# Side-chain changes in a minibinder against an actinomycete 2'-5' RNA ligase family protein

The binder covers an exposed β-strand of the target, a 2'-5' RNA ligase family protein from Actinomycetes, together with the loop that follows it and a neighboring helix.

Target sequence: MPTVELLLDDELDGRVRAVWALLADAGLPSLAEHRHPTNRPHLTLAAADALPPDGWLAAALGGLPLALRLDGALSVGGSRGSLVWAVVPSRALLQVQAAVSEVVRPRSPWMRPDLWTPHVTLMPRATPAQRAEAVRLLADLPAAEGGLVAARSYDEATRTVRELPAPR

Starting binder sequence: DELEELLERLEKLIKKYNASQDDDDLEELRRFLRKHFGSDFDDDDEGPVIAWVYNGKAKVYYLK

Predicted complex (target, then binder):
Amino acid sequence: MPTVELLLDDELDGRVRAVWALLADAGLPSLAEHRHPTNRPHLTLAAADALPPDGWLAAALGGLPLALRLDGALSVGGSRGSLVWAVVPSRALLQVQAAVSEVVRPRSPWMRPDLWTPHVTLMPRATPAQRAEAVRLLADLPAAEGGLVAARSYDEATRTVRELPAPR
Amino acid sequence: DELEELLERLEKLIKKYNASQDDDDLEELRRFLRKHFGSDFDDDDEGPVIAWVYNGKAKVYYLK
């Protein structure tokens, strides 16, 4: 399913990748094991089977760049779930997500501004034991700060990336 | 501070359900998870886990 995603500045991107590497080194599921060049730390704003025209998305993304603070790792789910680095929400980030959510149809329940929970994925599709081990491994994970500096649309089925808004 | 308050409420809801095993307490926990964490677990997920690290503390809770 195509997604609208925000990308991190280089320093924060590197910090997320370091956590990915730590998890992989411990034998846990990790996005570090995904070797495709499109694999990058990101924050997902929206998803739909068909995205609106790029001009509509670019207009909704006019609030970039944004400050970003990651604080706390969380895993909530059943037999398969992820571990995420939670985003401390800011008014500006919530406003950008609300604007994107308005132009993406049909809107999934998790994309509603009042239900959207921003995050950066650390560990994908893991068992309860793997998630418990990861949380213990990351007990000293400090808060990290940086910026959301770019946006893209991404379609994993076609491996198609389009930069949003278009660079000048 | 908002996340800390949400995690304290989550911890209380988890402990309440694990102590009571009451279906009403489970549904309250599930509604809270959907509303504040965008998460849920299915009826066929046996022994789900809720875990987090925040402010230097790791918590791991298994649901019965």

All structures and outcomes here are computational predictions, not laboratory measurements.

The binder has 64 residues, so every higher residue number belongs to the target. Its first strand pairs with the target strand through backbone hydrogen bonds, Ala51 to Ser75 and Val53 to Ala73. Its second helix and the following loop lie over target Leu74 and Val76, while side chains from its strands meet the target helix around Val135. Each round modifies the baseline, the best design so far, which is initially the starting binder.

## Round 1: L3Y + F41L

If L3Y + F41L is tested, it should come out far ahead of the baseline. In the binder's first helix, Leu3 only grazes target Asp71, whereas the larger Tyr3 also brushes Leu74 and Ala86. In the loop, Phe41 rests on Gly77, while Leu41 lightly touches Val76. Binder Arg34 also gains contact with Trp110. Broader coverage of nonpolar surface may explain the gain, though neither change is isolated. Both are carried forward.

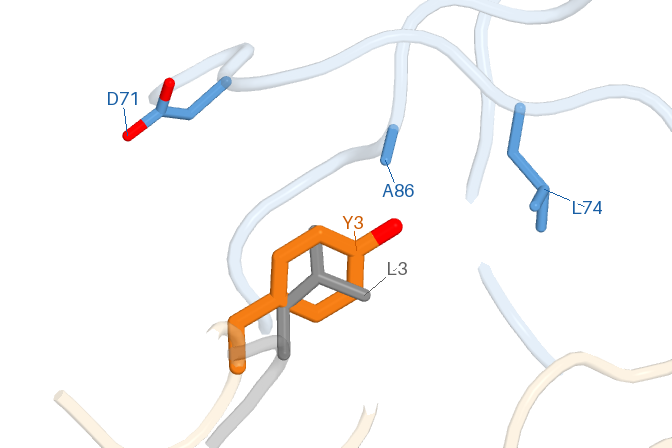
L3Y near target Asp71, Leu74 and Ala86, with the old side chain gray, the new one orange and target residues blue. Throughout, dashed lines are the polar contacts of just the one model drawn; the text counts only contacts that most of the models share.

## Round 2: I50W + A51I

When I50W + A51I is applied, predicted binding weakens sharply, and no reliable pose emerges. In the baseline, binder Ile50 sits against target Val76, and Ala51 meets Val135 while bonding to Ser75. Enlarging both side chains may hold the strands too far apart to pair. The baseline stays.

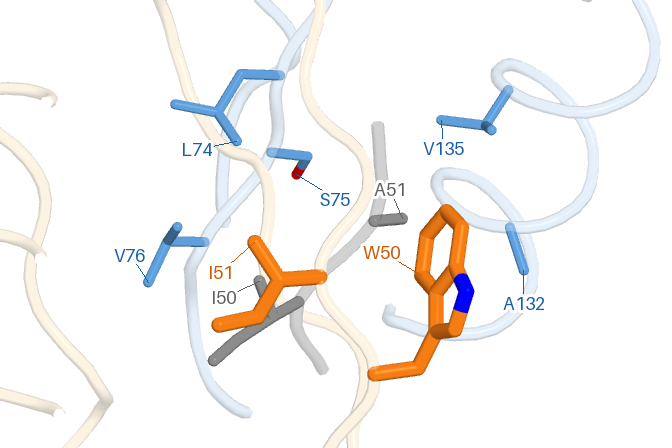
I50W + A51I laid onto the earlier pose, with target Leu74, Ser75, Val76 and Val135.

## Round 3: L33M + D40F

The modeled complex suggests that L33M + D40F greatly loosens binding. In the binder's second helix, Met33 retains little of the contact Leu33 makes with target Val76. In the loop, Asp40 lies against Trp110, whereas Phe40 reaches Leu74, Val76, Val84, Thr117 and His119.

Elsewhere, binder Tyr3 settles against Ala86, and His36 and Ser39 form hydrogen bonds to Thr117 and Trp110, respectively. However, the Arg34–Trp110 and Ser39–Val76 contacts disappear, as does the backbone bond from binder Val49 to Gly77. Burying the new ring may come at the expense of strand pairing. Neither change is kept.

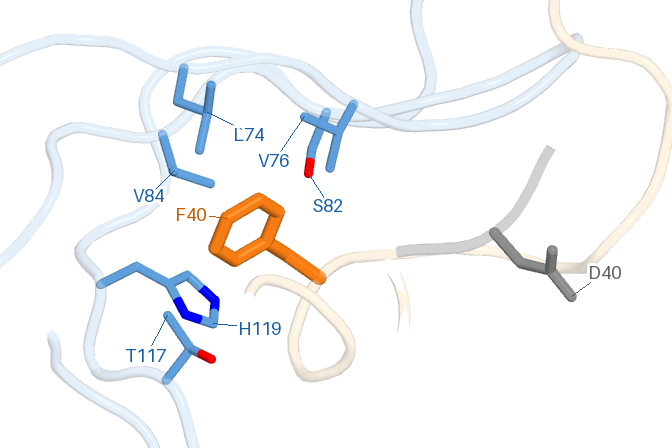
D40F, with the old binder laid onto the new pose, near target Leu74, Val76, Val84, Thr117 and His119.

## Round 4: F37Q + E46R

Introducing F37Q + E46R is predicted to lower binding substantially, leaving the binder's position unresolved. Phe37, in the binder's second helix, covers target Leu74, a nonpolar partner that probably suits glutamine poorly. Loop residue Glu46 has no persistent target contact, but reversing its charge could also matter. The pair is discarded.

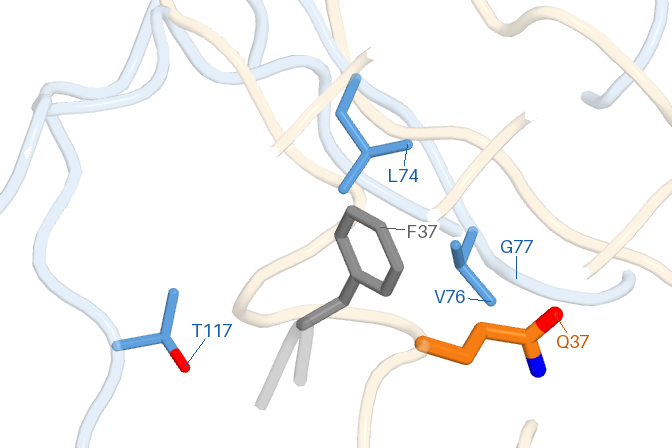
F37Q laid onto the earlier pose, with target Leu74, Val76, Gly77 and Thr117.

## Round 5: E8K + A51S

If E8K + A51S is tested, it should fall far behind the baseline, with no dependable pose. Glu8, in the binder's first helix, makes no steady target contact. Serine at 51 could still form the backbone bond to Ser75, but would bring a hydroxyl toward nonpolar Val135. Even this small addition may fit badly, although the charge reversal cannot be excluded. Neither is retained.

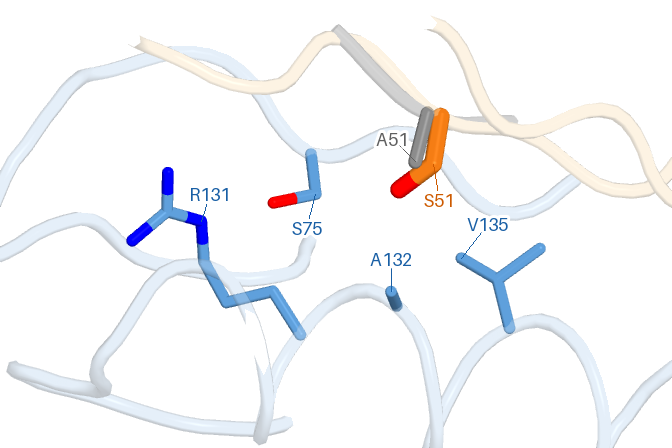
A51S beside target Ser75, Arg131, Ala132 and Val135.

## Round 6: R34V + W52Y

When R34V + W52Y is applied, binding should weaken markedly, and the complex is not confidently modeled. Arg34, in the binder's second helix, lies against target Trp110, and strand residue Trp52 against Leu74. Valine lacks arginine's reach and tyrosine offers a smaller ring system, so both contacts may suffer. The baseline stands.

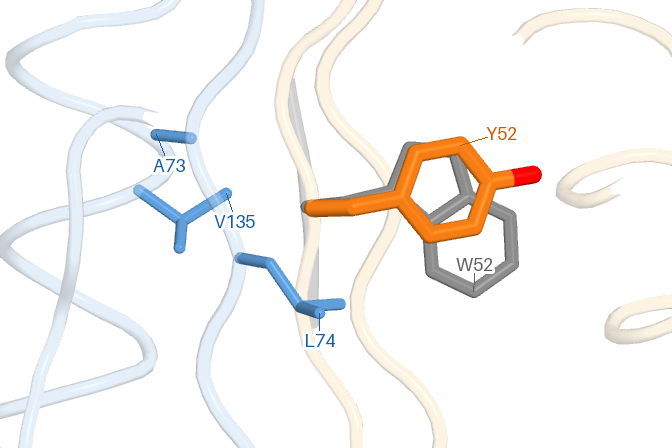
W52Y beside target Ala73, Leu74 and Val135.

## Round 7: L29F + V49I

Modeling suggests that L29F + V49I loosens binding considerably, with no trustworthy placement. Binder Val49 bonds to the backbone of target Gly77 and touches Pro128. Leu29, in the second helix, has no stable target contact. The extra bulk could crowd the end of the strand or disturb the binder's own fold, but the contacts do not settle which. Both changes are dropped.

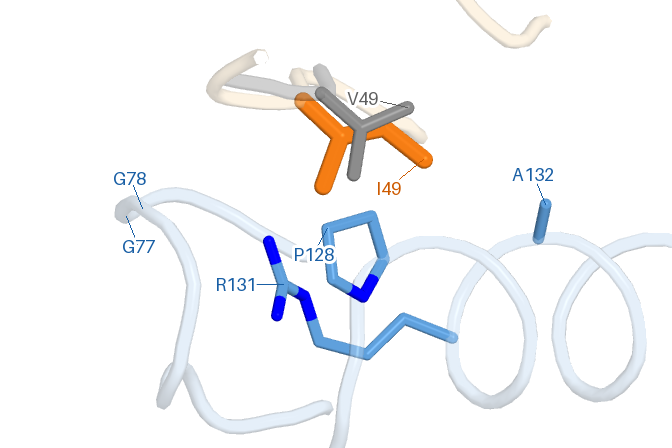
V49I near target Gly77, Pro128, Arg131 and Ala132.

## Round 8: G38F + Y54R

Introducing G38F + Y54R is expected to lower binding steeply, and no convincing pose is found. Binder Gly38 makes a backbone hydrogen bond to target Thr117, from a loop shape that may require glycine. Strand residue Tyr54 rests against Asp71. Arginine could in principle pair with that acid, but no benefit is evident in this combination, which is set aside.

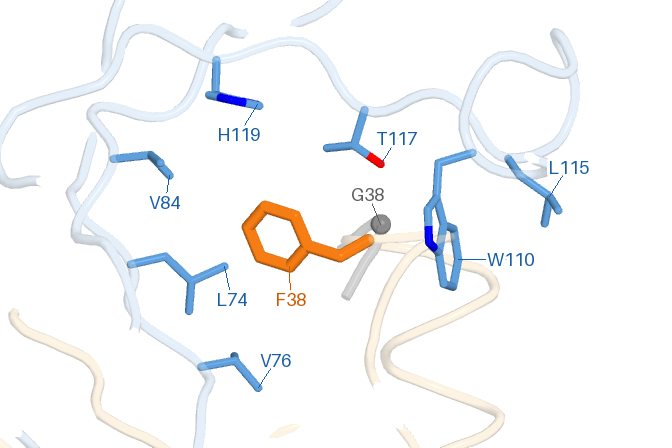
G38F laid onto the earlier pose, with target Val84, Trp110, Thr117 and His119.

## Round 9: L41M + E46A

If L41M + E46A is tested, it should trail the baseline by a wide margin, without a well-defined complex. Both positions are in the binder's loop, where Leu41 only skims target Val76 and Glu46 has no lasting contact. These sparse contacts do not explain the loss. The baseline is unchanged.

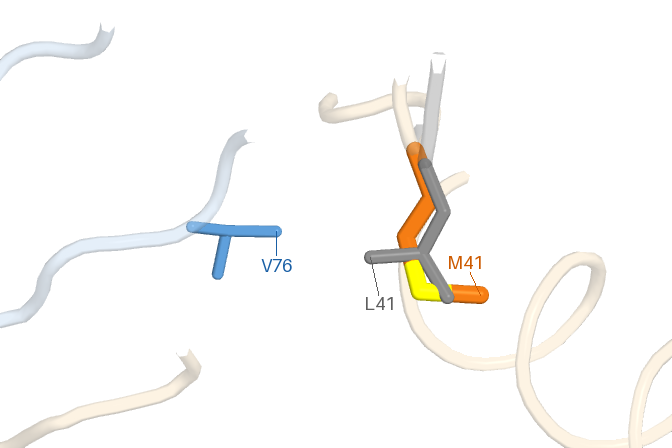
L41M beside target Val76.

## Round 10: V49A + W52M

When V49A + W52M is applied, predicted binding drops sharply and the pose becomes uncertain. Both changes shrink side chains on the binder's pairing strand, where Val49 meets target Pro128 and Trp52 meets Leu74. Reduced nonpolar coverage is a plausible cause. Neither change is adopted.

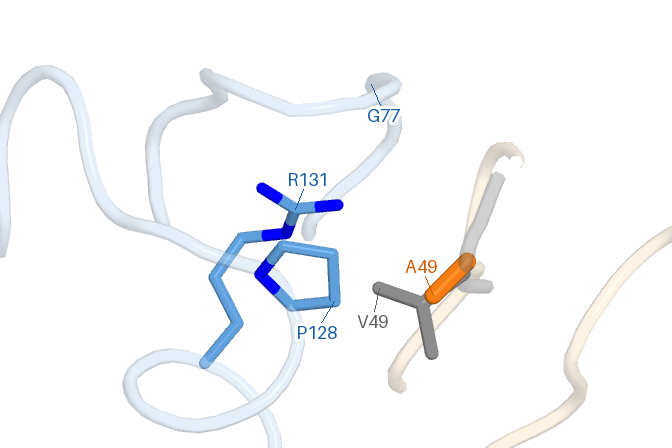
V49A near target Gly77, Pro128 and Arg131.

## Round 11: D40E + A51V

Modeling suggests that D40E + A51V greatly loosens binding, again without a reliable pose. Glutamate lengthens the binder loop residue that touches target Trp110, and valine adds branching where Ala51 faces Val135. Isoleucine, serine and valine at 51 all accompany large losses, which points to limited room, although each comes with a second change. The baseline remains.

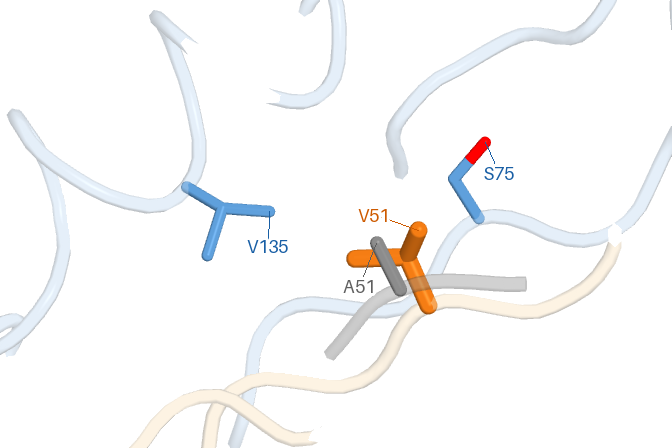
A51V beside target Ser75 and Val135.

## Round 12: F37L + D40G

Introducing F37L + D40G is predicted to lower binding severely, with no settled binding position. Leucine keeps binder position 37 nonpolar but offers target Leu74 less surface than phenylalanine does. Glycine removes the Asp40 side chain beside Trp110 and may make the loop more mobile. The pair is not kept.

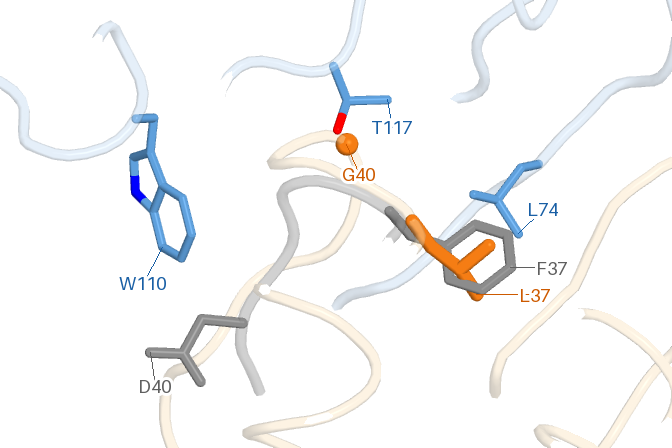
F37L + D40G laid onto the earlier pose, with target Leu74, Trp110 and Thr117.

## Round 13: Y3N + E46F

If Y3N + E46F is tested, it should finish far behind the baseline, with its pose in doubt. Asparagine is probably too short to reproduce binder Tyr3's light contacts with target Asp71, Leu74 and Ala86. Phenylalanine replaces a loop charge that has no steady partner. Every replacement of Glu46 accompanies a loss, for reasons the contacts do not reveal. Both changes are discarded.

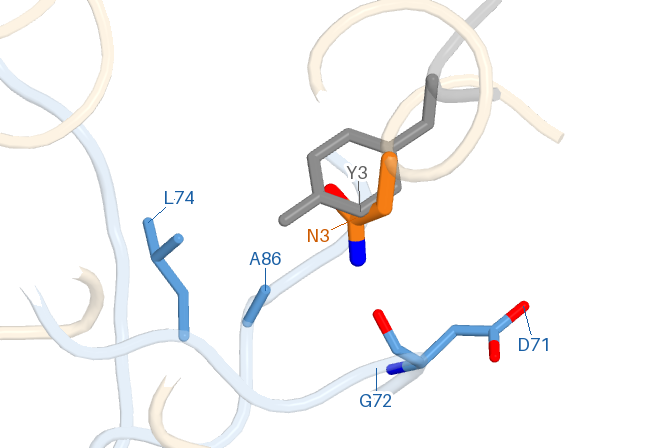
Y3N laid onto the earlier pose, with target Asp71, Gly72, Leu74 and Ala86.

## Round 14: I50L + A58L

When I50L + A58L is applied, binding should weaken greatly, and no credible pose is obtained. Leucine lacks the strand-favoring β-branch of binder Ile50, which contacts target Val76. On the binder's second strand, Ala58 lies against Val135 and Ala139, where a leucine may not fit. The baseline holds.

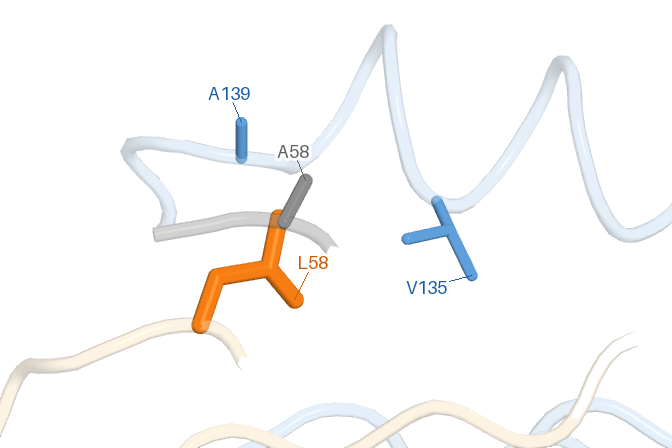
A58L beside target Val135 and Ala139.

## Round 15: D44T + A58Y

Modeling suggests that D44T + A58Y loosens binding substantially, leaving no dependable complex. Threonine may not preserve the hydrogen bond from binder loop residue Asp44 to target Ser79. Tyrosine, like leucine, puts bulk where Ala58 approaches the target helix, so crowding would fit both results. Neither change is retained.

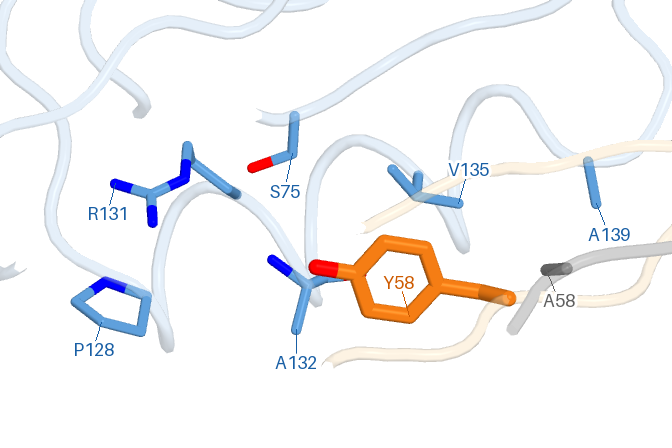
A58Y near target Arg131, Ala132, Val135 and Ala139.

## Round 16: S39V + L41I

Introducing S39V + L41I is predicted to raise binding. In the binder's loop, Val39 contacts target Val76 as Ser39 does, and Ile41 grazes it as Leu41 does. The partners are unchanged, but exchanging a hydroxyl for nonpolar surface may suit Val76, and β-branching may stiffen the loop. Both changes enter the baseline.

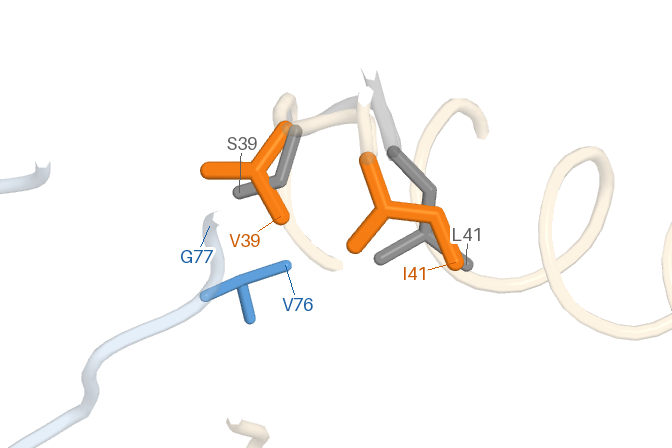
S39V + L41I beside target Val76 and Gly77.

## Round 17: P48K + V49T

If P48K + V49T is tested, it should come out ahead of the baseline. In the binder's loop, Lys48 brushes target Gly77 and Gly78, as proline does. Thr49, similar in shape to valine, keeps the Gly77 backbone bond and the Pro128 contact, and adds a hydrogen bond to Arg131 involving backbone atoms.

Binder Glu46 also gains a backbone bond to Ser79, and Ile41 now sits firmly against Val76. Removing proline may let the loop extend the pairing, though the two effects cannot be separated. Both changes are carried forward.

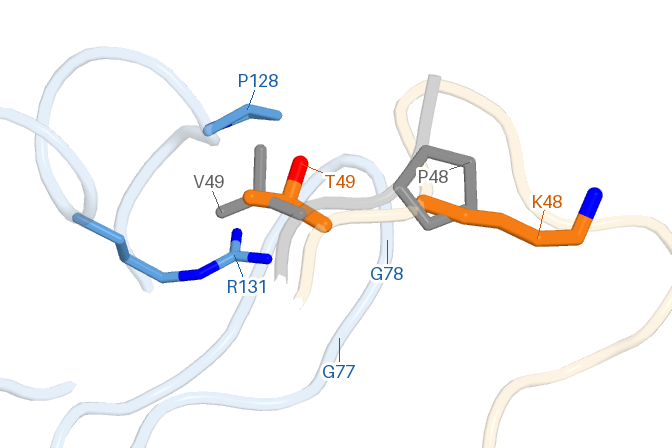
P48K + V49T near target Gly77, Gly78, Pro128 and Arg131.

## Round 18: Y3L + T49I

When Y3L + T49I is applied, binding should weaken sharply. Binder Leu3 still skims target Asp71 but no longer reaches Leu74 or Ala86. Ile49 keeps the Gly77 bond and Pro128 contact and adds Ala132, but lacks the hydrogen bond to Arg131. Binder Ile41 also loses its firm contact with Val76. The added nonpolar contact apparently cannot offset these losses, and the baseline is kept.

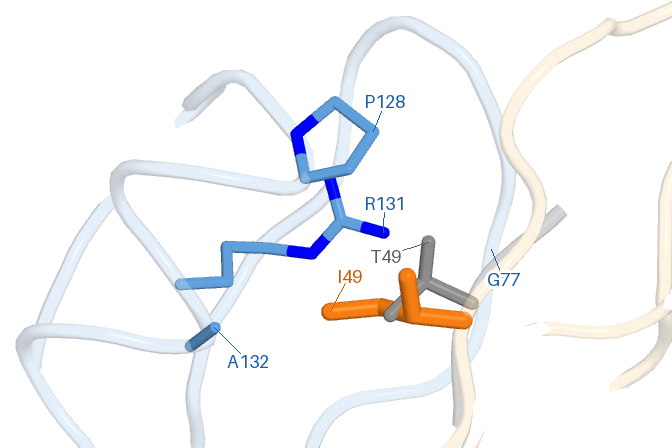
T49I near target Gly77, Pro128, Arg131 and Ala132.

## Final design

The best design is that of round 17, which differs from the start by L3Y + S39V + F41I + P48K + V49T. It is predicted to bind far better than the starting binder, and its interface is modeled with confidence.

Final binder sequence: DEYEELLERLEKLIKKYNASQDDDDLEELRRFLRKHFGVDIDDDDEGKTIAWVYNGKAKVYYLK

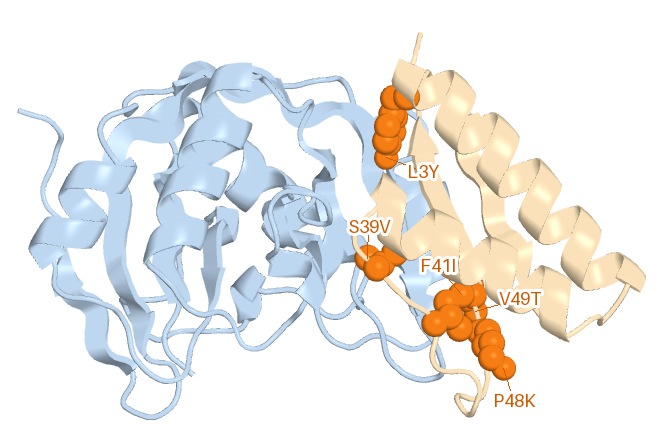
The whole final complex, with the target pale blue, the binder pale orange and side chains that differ from the start as orange spheres.

## What the predictions favor

Because all changes come in pairs, preferences at single positions are inferences. The predictions favor a binder that pairs its backbone along the target strand and into the following loop: Val53 with target Ala73, Ala51 with Ser75, Thr49 with Gly77 and Glu46 with Ser79.

Target Leu74 appears to want aromatic cover, from binder Phe37 and Trp52, with Tyr3 at the margin. Target Val76 suits branched aliphatic side chains, here Leu33, Val39, Ile41 and Ile50. Against the target helix, the predictions favor alanine at binder positions 51 and 58, valines at 53 and 60, and a compact threonine at 49. The favored loop retains Gly38 beside target Thr117 and Asp40 beside Trp110.

Changes to avoid are those that add bulk facing target Val135, shrink the aromatics over Leu74, or gain side-chain contacts at the cost of backbone pairing.